User: The target is a GIY-YIG nuclease family protein from the Bacteroidota/Chlorobiota group.

Target sequence: MNSGTYQLYIHVKKDLKIKVGSLGVCFFPKGLYNYTGSAMKNLEQRIARHKSKVKKIHWHIDYLLTSKSTEIIKVRKYPSTERKECYYNQKMTRKKGAFIPVKGFGSSDCRECESHLVGIR

Starting binder: QAFGMKADELREAAERMNLEELIELLLEMAPPFLAAERERAEAEGDPEEAKRVGAGYVRRLYERAKRKERLSREEVLEGIRMISLLFADELDAQ

A model of the two together, with the target as the first chain:
């Protein structure tokens, strides 16, 4: 099955200040982050694209992941014919130490989540 | 003795530990974490994933700690945070 929800665990190696499309200049403290997304086709290709530092910017997460000061340290996949990114993202936002660095990050398709990028202290 | 701690508890406890305590914790937690990461990578058939940075960061810290090399509190704490986040399902299931 090449569809479902995925989570990227991201290490931000130093404090970052970068412009993220229409969200403007955003601040990402050094630390660990979880990004939740979904792909209803070509899931493996989507994940491979996220791992690349050289790509055309398309999503909010691309601005963060193309920085040389970030790296994906783990990927979790949840194969499904349904979109479950809000469910998995909400589990991350409920963890102790969770914080939202940027409101509206990657959450335009989800009415229930403030952000799909969650920092973990 | 970190076994029996939930991931959130481990992360919170680690924030209060000194360097010596953090190194002891790293030496306890790194082996099962690294074994689990290897098993997952092998099951997925992706040898590059077995070398991925998260497991690699913890593995290098673990090897340095075993060799009694100098480590900073911040380095070891970051490694423990990675373990607590990436190994959460395993920690919470025990």
């Amino acid at each position: 099955m090449n569809s479902g929800t995925y989570q990227l665990y991201i290490h931000v190696k130093k404090d970052l200040k970068i412009k993220v499309g229409s969200l403007g200049v955003c601040f990402f403290p050094k630390g660990l982050y979880n990004y939740t997304g979904s792909a209803m086709k070509n899931l493996e290709q989507r994940i491979a694209r996220h791992k690349s530092k050289v790509k055309k910017i398309h999503w909010h997460i691309d601005y963060l992941l193309t920085s040389k000061s970030t790296e994906i340290i783990k990927v979790r996949k949840y194969p499904s014919t349904e979109r479950k990114e809000c469910y998995y993202n909400q589990k991350m936002t409920r963890k102790k130490g969770a914080f939202i660095p940027v409101k509206g990050f990657g959450s335009s398709d989800c009415r229930e989540c403030e952000s799909h990028l969650v920092g973990i202290r | 003795q970190a076994f029996g701690m939930k991931a959130d508890e481990l992360r919170e406890a680690a924030e209060r530990m000194n360097l010596e305590e953090l190194i002891e914790l790293l030496l306890e937690m790194a082996p099962p974490f690294l074994a689990a990461e290897r098993e997952r990578a092998e099951a997925e058939g992706d040898p590059e994933e077995a070398k991925r940075v998260g497991a690699g960061y913890v593995r290098r810290l673990y090897e340095r700690a075993k060799r009694k090399e100098r480590l900073s509190r911040e380095e070891v704490l970051e490694g423990i945070r990675m373990i607590s986040l990436l190994f959460a399902d395993e920690l919470d299931a025990q």

Advisor: All structures and effects on binding described here are computed predictions, not measurements.

User: What does the first trial, L85→K in the binder's fourth helix, do?

Advisor: The variant is predicted to bind more weakly and has no reliable pose. L85 rests against target Y9, L32 and I120, a hydrophobic patch that probably accommodates a charge poorly.

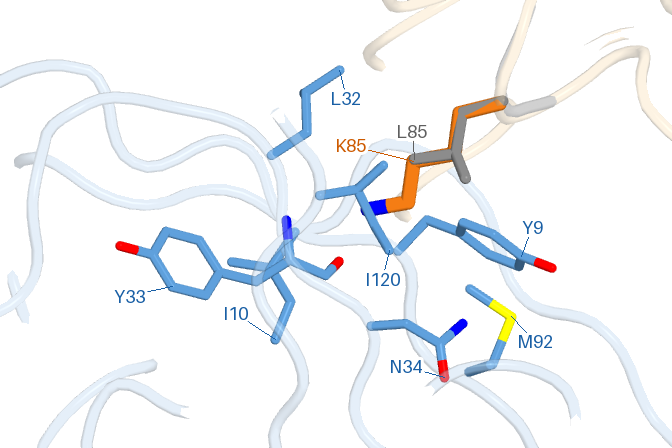
L85→K overlaid on the earlier pose near Y9, L32 and I120, with the old side chain gray, the new orange and target residues blue. Throughout, dashed lines are the polar contacts of just the one model drawn; the text counts only contacts that most of the models share.

User: And E78→Y, in the same helix?

Advisor: The calculation disfavors it and cannot place the binder confidently. E78 hydrogen-bonds to target H11, an arrangement that bulky tyrosine may disrupt.

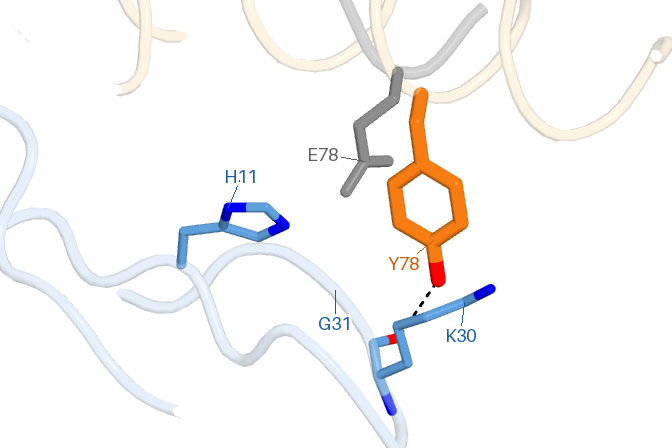
E78→Y beside target H11 and K30.

User: What about E74→R/E78→I/R81→Y?

Advisor: Predicted binding is weaker, again with an uncertain pose. The mutations remove the acid paired with target K30, the hydrogen-bond partner of target H11, and an arginine grazing target L32. Their effects cannot be separated.

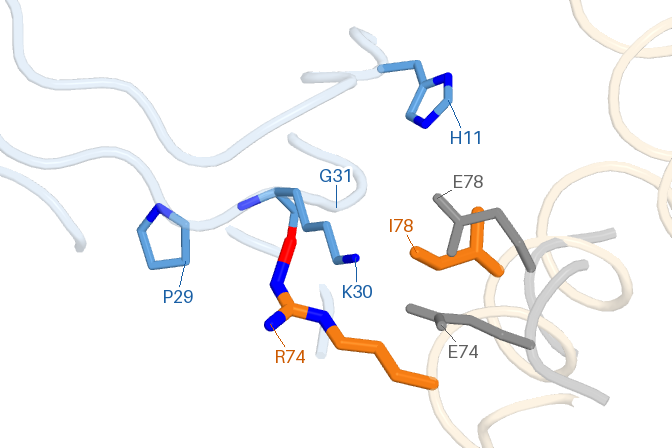
E74→R and E78→I near target H11 and K30.

User: How does L85→A fare?

Advisor: It is disfavored, with no dependable pose. Alanine is presumably too short to cover target Y9, L32 and I120 as leucine does.

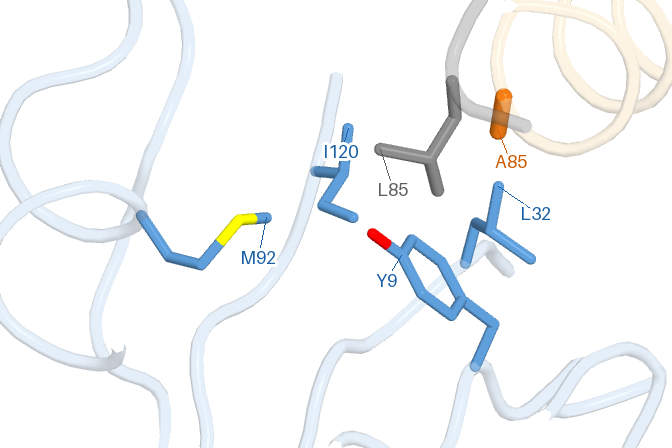
L85→A facing target Y9, L32 and I120.

User: Next door, L86→M?

Advisor: This is predicted to bind much more tightly and becomes the reference. Methionine keeps leucine's packing on target I73 and K74 but loses target Y9 and a backbone hydrogen bond to target R76. The binder shifts, bringing its D8 to target K95 and its R81 to target R121, while two salt bridges break. The flexible side chain may allow a better overall fit, though its own contacts don't explain the gain.

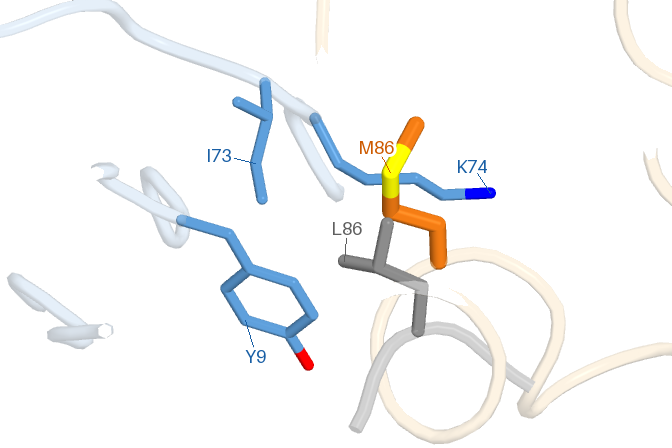
L86→M with target Y9, I73 and K74.

User: Then M86→I?

Advisor: The calculation disfavors it, so methionine stays. Isoleucine still touches target I73 and K74, and its backbone hydrogen bond moves from target K74 to R76. Three salt bridges appear elsewhere, so the contacts leave the decline unexplained.

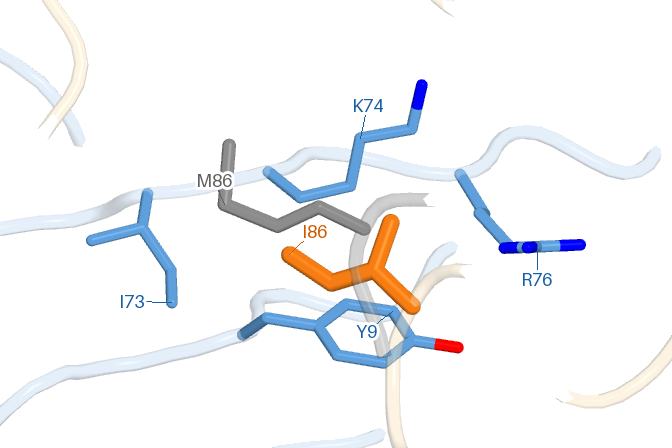
M86→I near target I73, K74 and R76.

User: What happens with R11→H/E78→Q/L85→Q?

Advisor: Predicted binding is much weaker, and no pose is trustworthy. In the reference, helix 1's R11 hydrogen-bonds to the backbone of target K96 and R121, probably beyond histidine's reach. Glutamine also puts a polar group against the hydrophobic patch and alters the partner of target H11. Any of these could contribute.

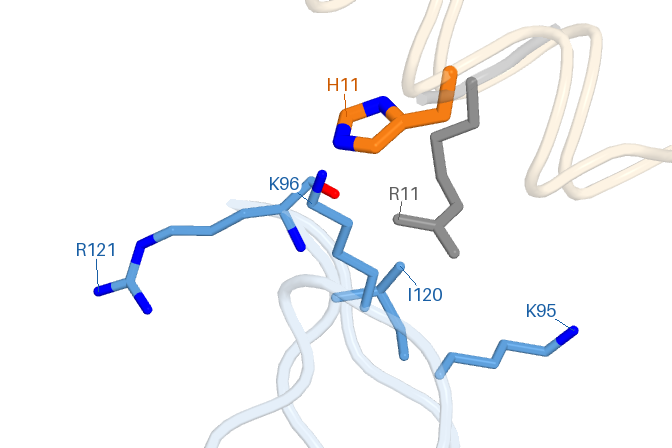
R11→H overlaid on the earlier pose near target K96, I120 and R121.

User: And V53→A/E78→K/L85→F?

Advisor: The combination is disfavored. A53, in helix 3, still touches target I73, and F85 extends its packing to target Y33 and I73. However, K78 loses the hydrogen bond to target H11, and the binder shifts, breaking D8's salt bridge to target K95. No single mutation can be blamed.

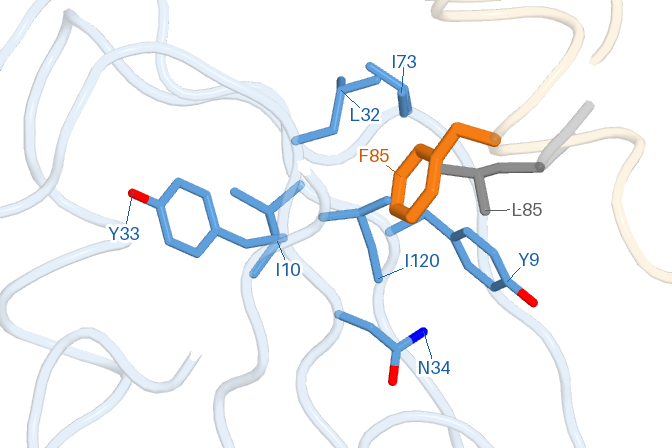
L85→F among target Y9, L32, Y33, I73 and I120.

User: How about E12→M/E15→A/M86→F?

Advisor: It is expected to bind more weakly. In helix 1, M12 keeps the contact with target K96, while A15 loses a glancing one with target R121. F86 adds packing on target Y9 as the pose shifts. These contacts offer no clear cause.

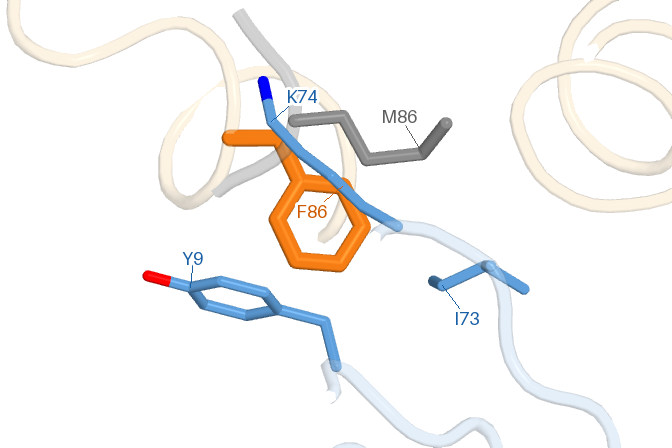
M86→F beside target Y9, I73 and K74.

User: What does R52→D do, in the loop before helix 3?

Advisor: The calculation strongly disfavors it and finds no convincing pose. R52 only brushes target E71. Aspartate might repel that acid, but so slight a contact hardly explains the drop.

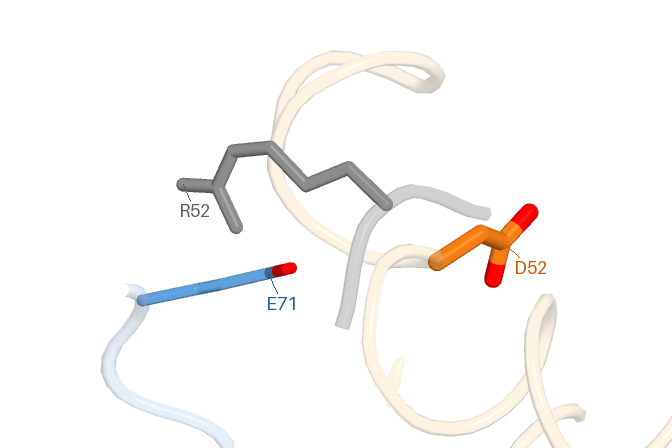
R52→D overlaid on the earlier pose near target E71.

User: And R40→E/Y57→R/M86→I?

Advisor: This is predicted to bind more tightly and becomes the reference. The pose shifts, and two previously unengaged positions find opposite charges. E40, in helix 2, pairs with target K74 and R76, while R57, in helix 3, pairs with target E71 and hydrogen-bonds to target H11. I86 touches target K74 but leaves I73. Since M86→I alone is disfavored, the new charge pairs plausibly drive the gain.

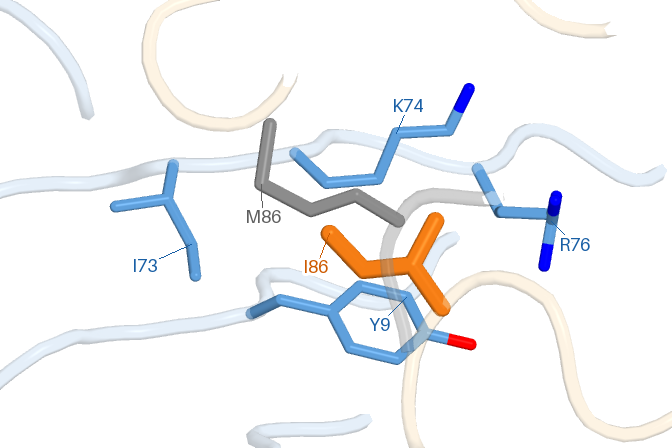
M86→I with target I73, K74 and R76.

User: What about D8→W/R11→D/G54→L?

Advisor: Much weaker binding is predicted, with the pose unresolved. In the reference, D8 hydrogen-bonds to the backbone of target K96, and R11 to those of K96 and R121. G54, in helix 3, makes a backbone hydrogen bond with target I73, an approach that leucine could crowd. All three sites are plausible causes.

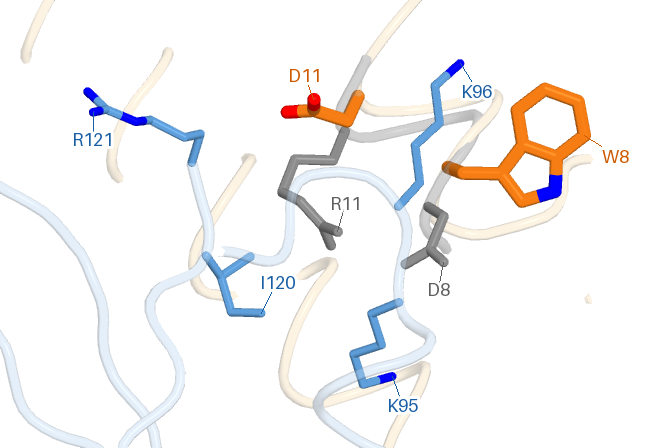
D8→W and R11→D near target K95, K96 and R121.

User: What does L85→F do alone?

Advisor: It is favored and carried forward. The ring keeps target Y9, L32 and I120 and exchanges K95 for Y33 and N34, probably filling the patch more fully. Binder D89 and E90 also gain salt bridges to target K95 and R76, respectively. Its earlier showing may reflect the accompanying mutations or the different reference.

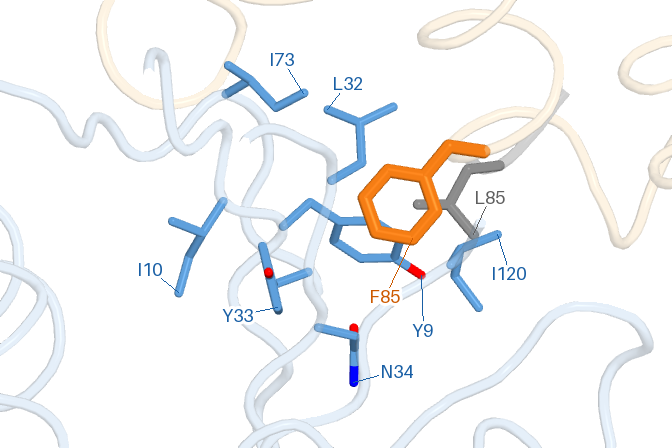
L85→F among target Y9, L32, Y33, N34 and I120.

User: Next, K51→Y/R52→D/E90→R?

Advisor: Predicted binding tightens, making this the reference. The binder's loop sheds two positive charges that lay near target K77 and K74, and D52 now contacts target K74 and hydrogen-bonds to the backbone of target V75. Y51 and R90 make no lasting contact, so the bridge from position 90 to target R76 disappears. Reduced repulsion may help, but R52→D alone is strongly disfavored in an earlier reference, so context seems to matter.

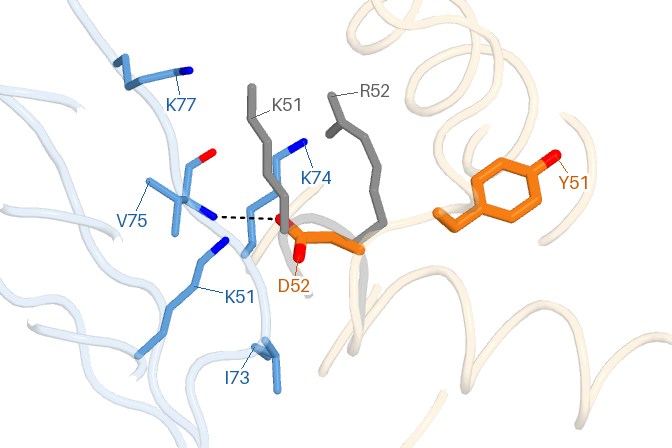
K51→Y and R52→D near target K74, V75 and K77.

User: And E40→D/E44→D/D89→N?

Advisor: The calculation strongly disfavors them. In helix 2, D44 still pairs with target K77 and D40 with target K74, but both D40 and binder E37 lack the reference's bridges to target R76. N89 trades a salt bridge with target K95 for a hydrogen bond. Reach and charge may both matter.

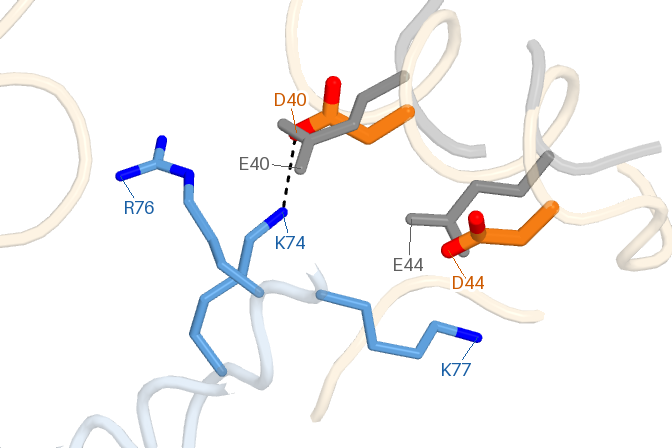
E40→D and E44→D facing target K74, R76 and K77.

User: How does E37→Q/E78→Q/F85→L fare?

Advisor: It is predicted to bind much more weakly. Q37 has only a hydrogen bond to target K74 in place of salt bridges to K74 and R76, and L85 gives up target Y33 and N34. Position 78 is marginal either way. Lost charge and reduced packing probably combine.

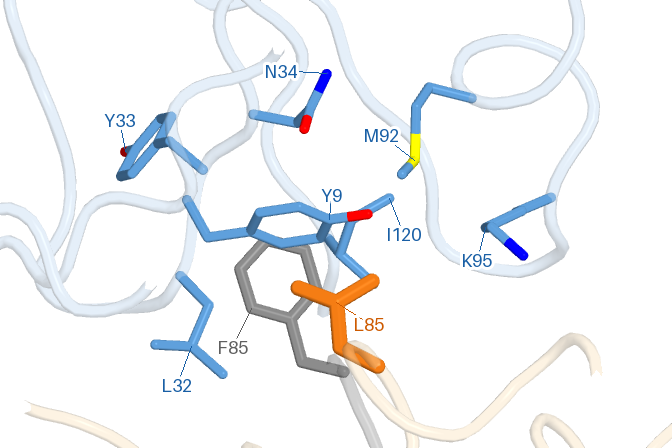
F85→L near target Y9, L32, Y33, N34 and I120.

User: What about R11→G?

Advisor: It is strongly disfavored. Glycine loses the hydrogen bonds to the backbone of target K96 and R121 and the packing on target I120, suggesting that arginine anchors helix 1.

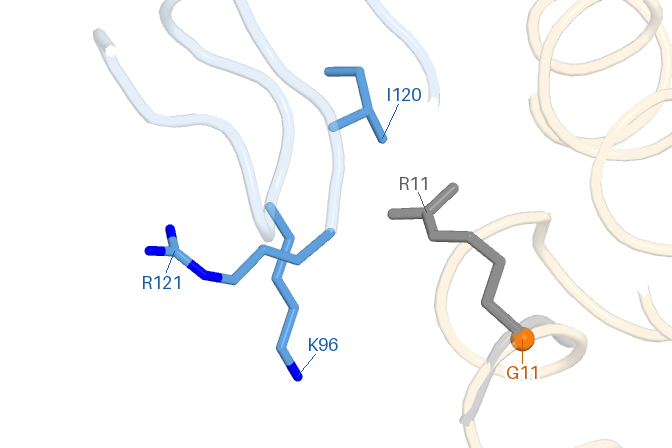
R11→G near target K96, I120 and R121.

User: And I86→T?

Advisor: Predicted binding is far weaker. Threonine keeps the backbone hydrogen bond to target R76 and touches target Y9 and K74, but loses I73, which isoleucine reaches in this reference. Binder E37 also parts from target R76. A small polar side chain probably suits this nonpolar site poorly.

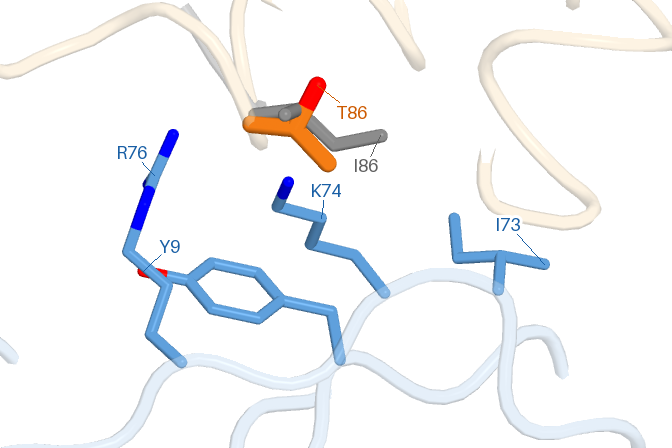
I86→T with target Y9, I73, K74 and R76.

User: What does R11→M do?

Advisor: The calculation disfavors it. Methionine is long, but cannot donate arginine's hydrogen bonds to the backbone of target K96 and R121, and it makes no persistent target contact. Length alone seems insufficient.

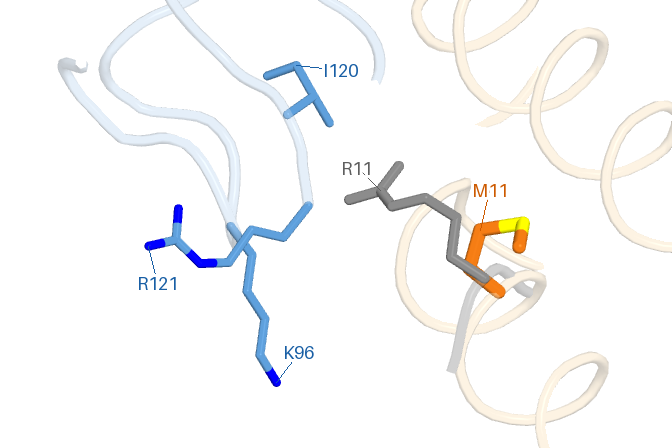
R11→M near target K96, I120 and R121.

User: Which design is best overall, and what does this target want?

Advisor: The best carries R40→E/K51→Y/R52→D/Y57→R/L85→F/L86→I/E90→R. It is predicted to bind much more tightly than the start, with a confidently modelled interface.

Final binder: QAFGMKADELREAAERMNLEELIELLLEMAPPFLAAEREEAEAEGDPEEAYDVGAGRVRRLYERAKRKERLSREEVLEGIRMISFIFADRLDAQ

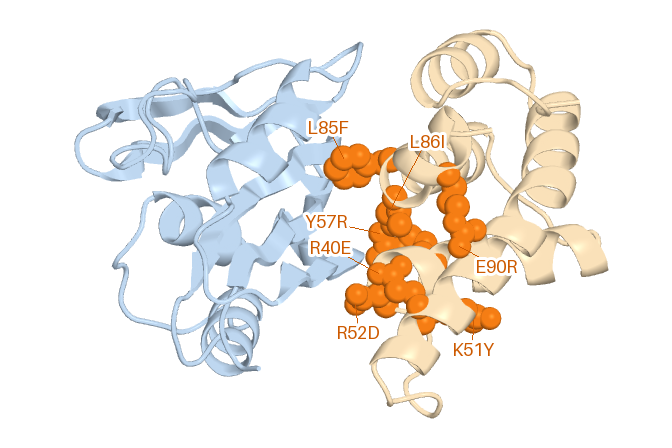
The final complex, with the target pale blue, the binder pale orange and side chains that differ from the start as orange spheres.

The predictions favor a hydrophobic center on helix 4, facing the target's strands: phenylalanine at 85 against target Y9, L32, Y33, N34 and I120, and a sizeable nonpolar residue at 86 against target I73 and K74. Methionine leads there in a direct comparison, though the best design has isoleucine. Arginine is favored at 11, bonding to the backbone of target K96 and R121.

Around that center, the favored design matches charges: glutamates at 37, 40 and 44 for target K74, R76 and K77, aspartate at 89 for target K95, and arginine at 57 for target E71. It also keeps G54 close to the backbone of target I73. These preferences rest on combined mutations and are less certain, and aspartate at 52 appears to depend on context.

The predictions argue against small, polar or charged residues at 85, threonine at 86, tyrosine at 78, replacing R11, and shortening or neutralizing the acids that face the target's basic residues.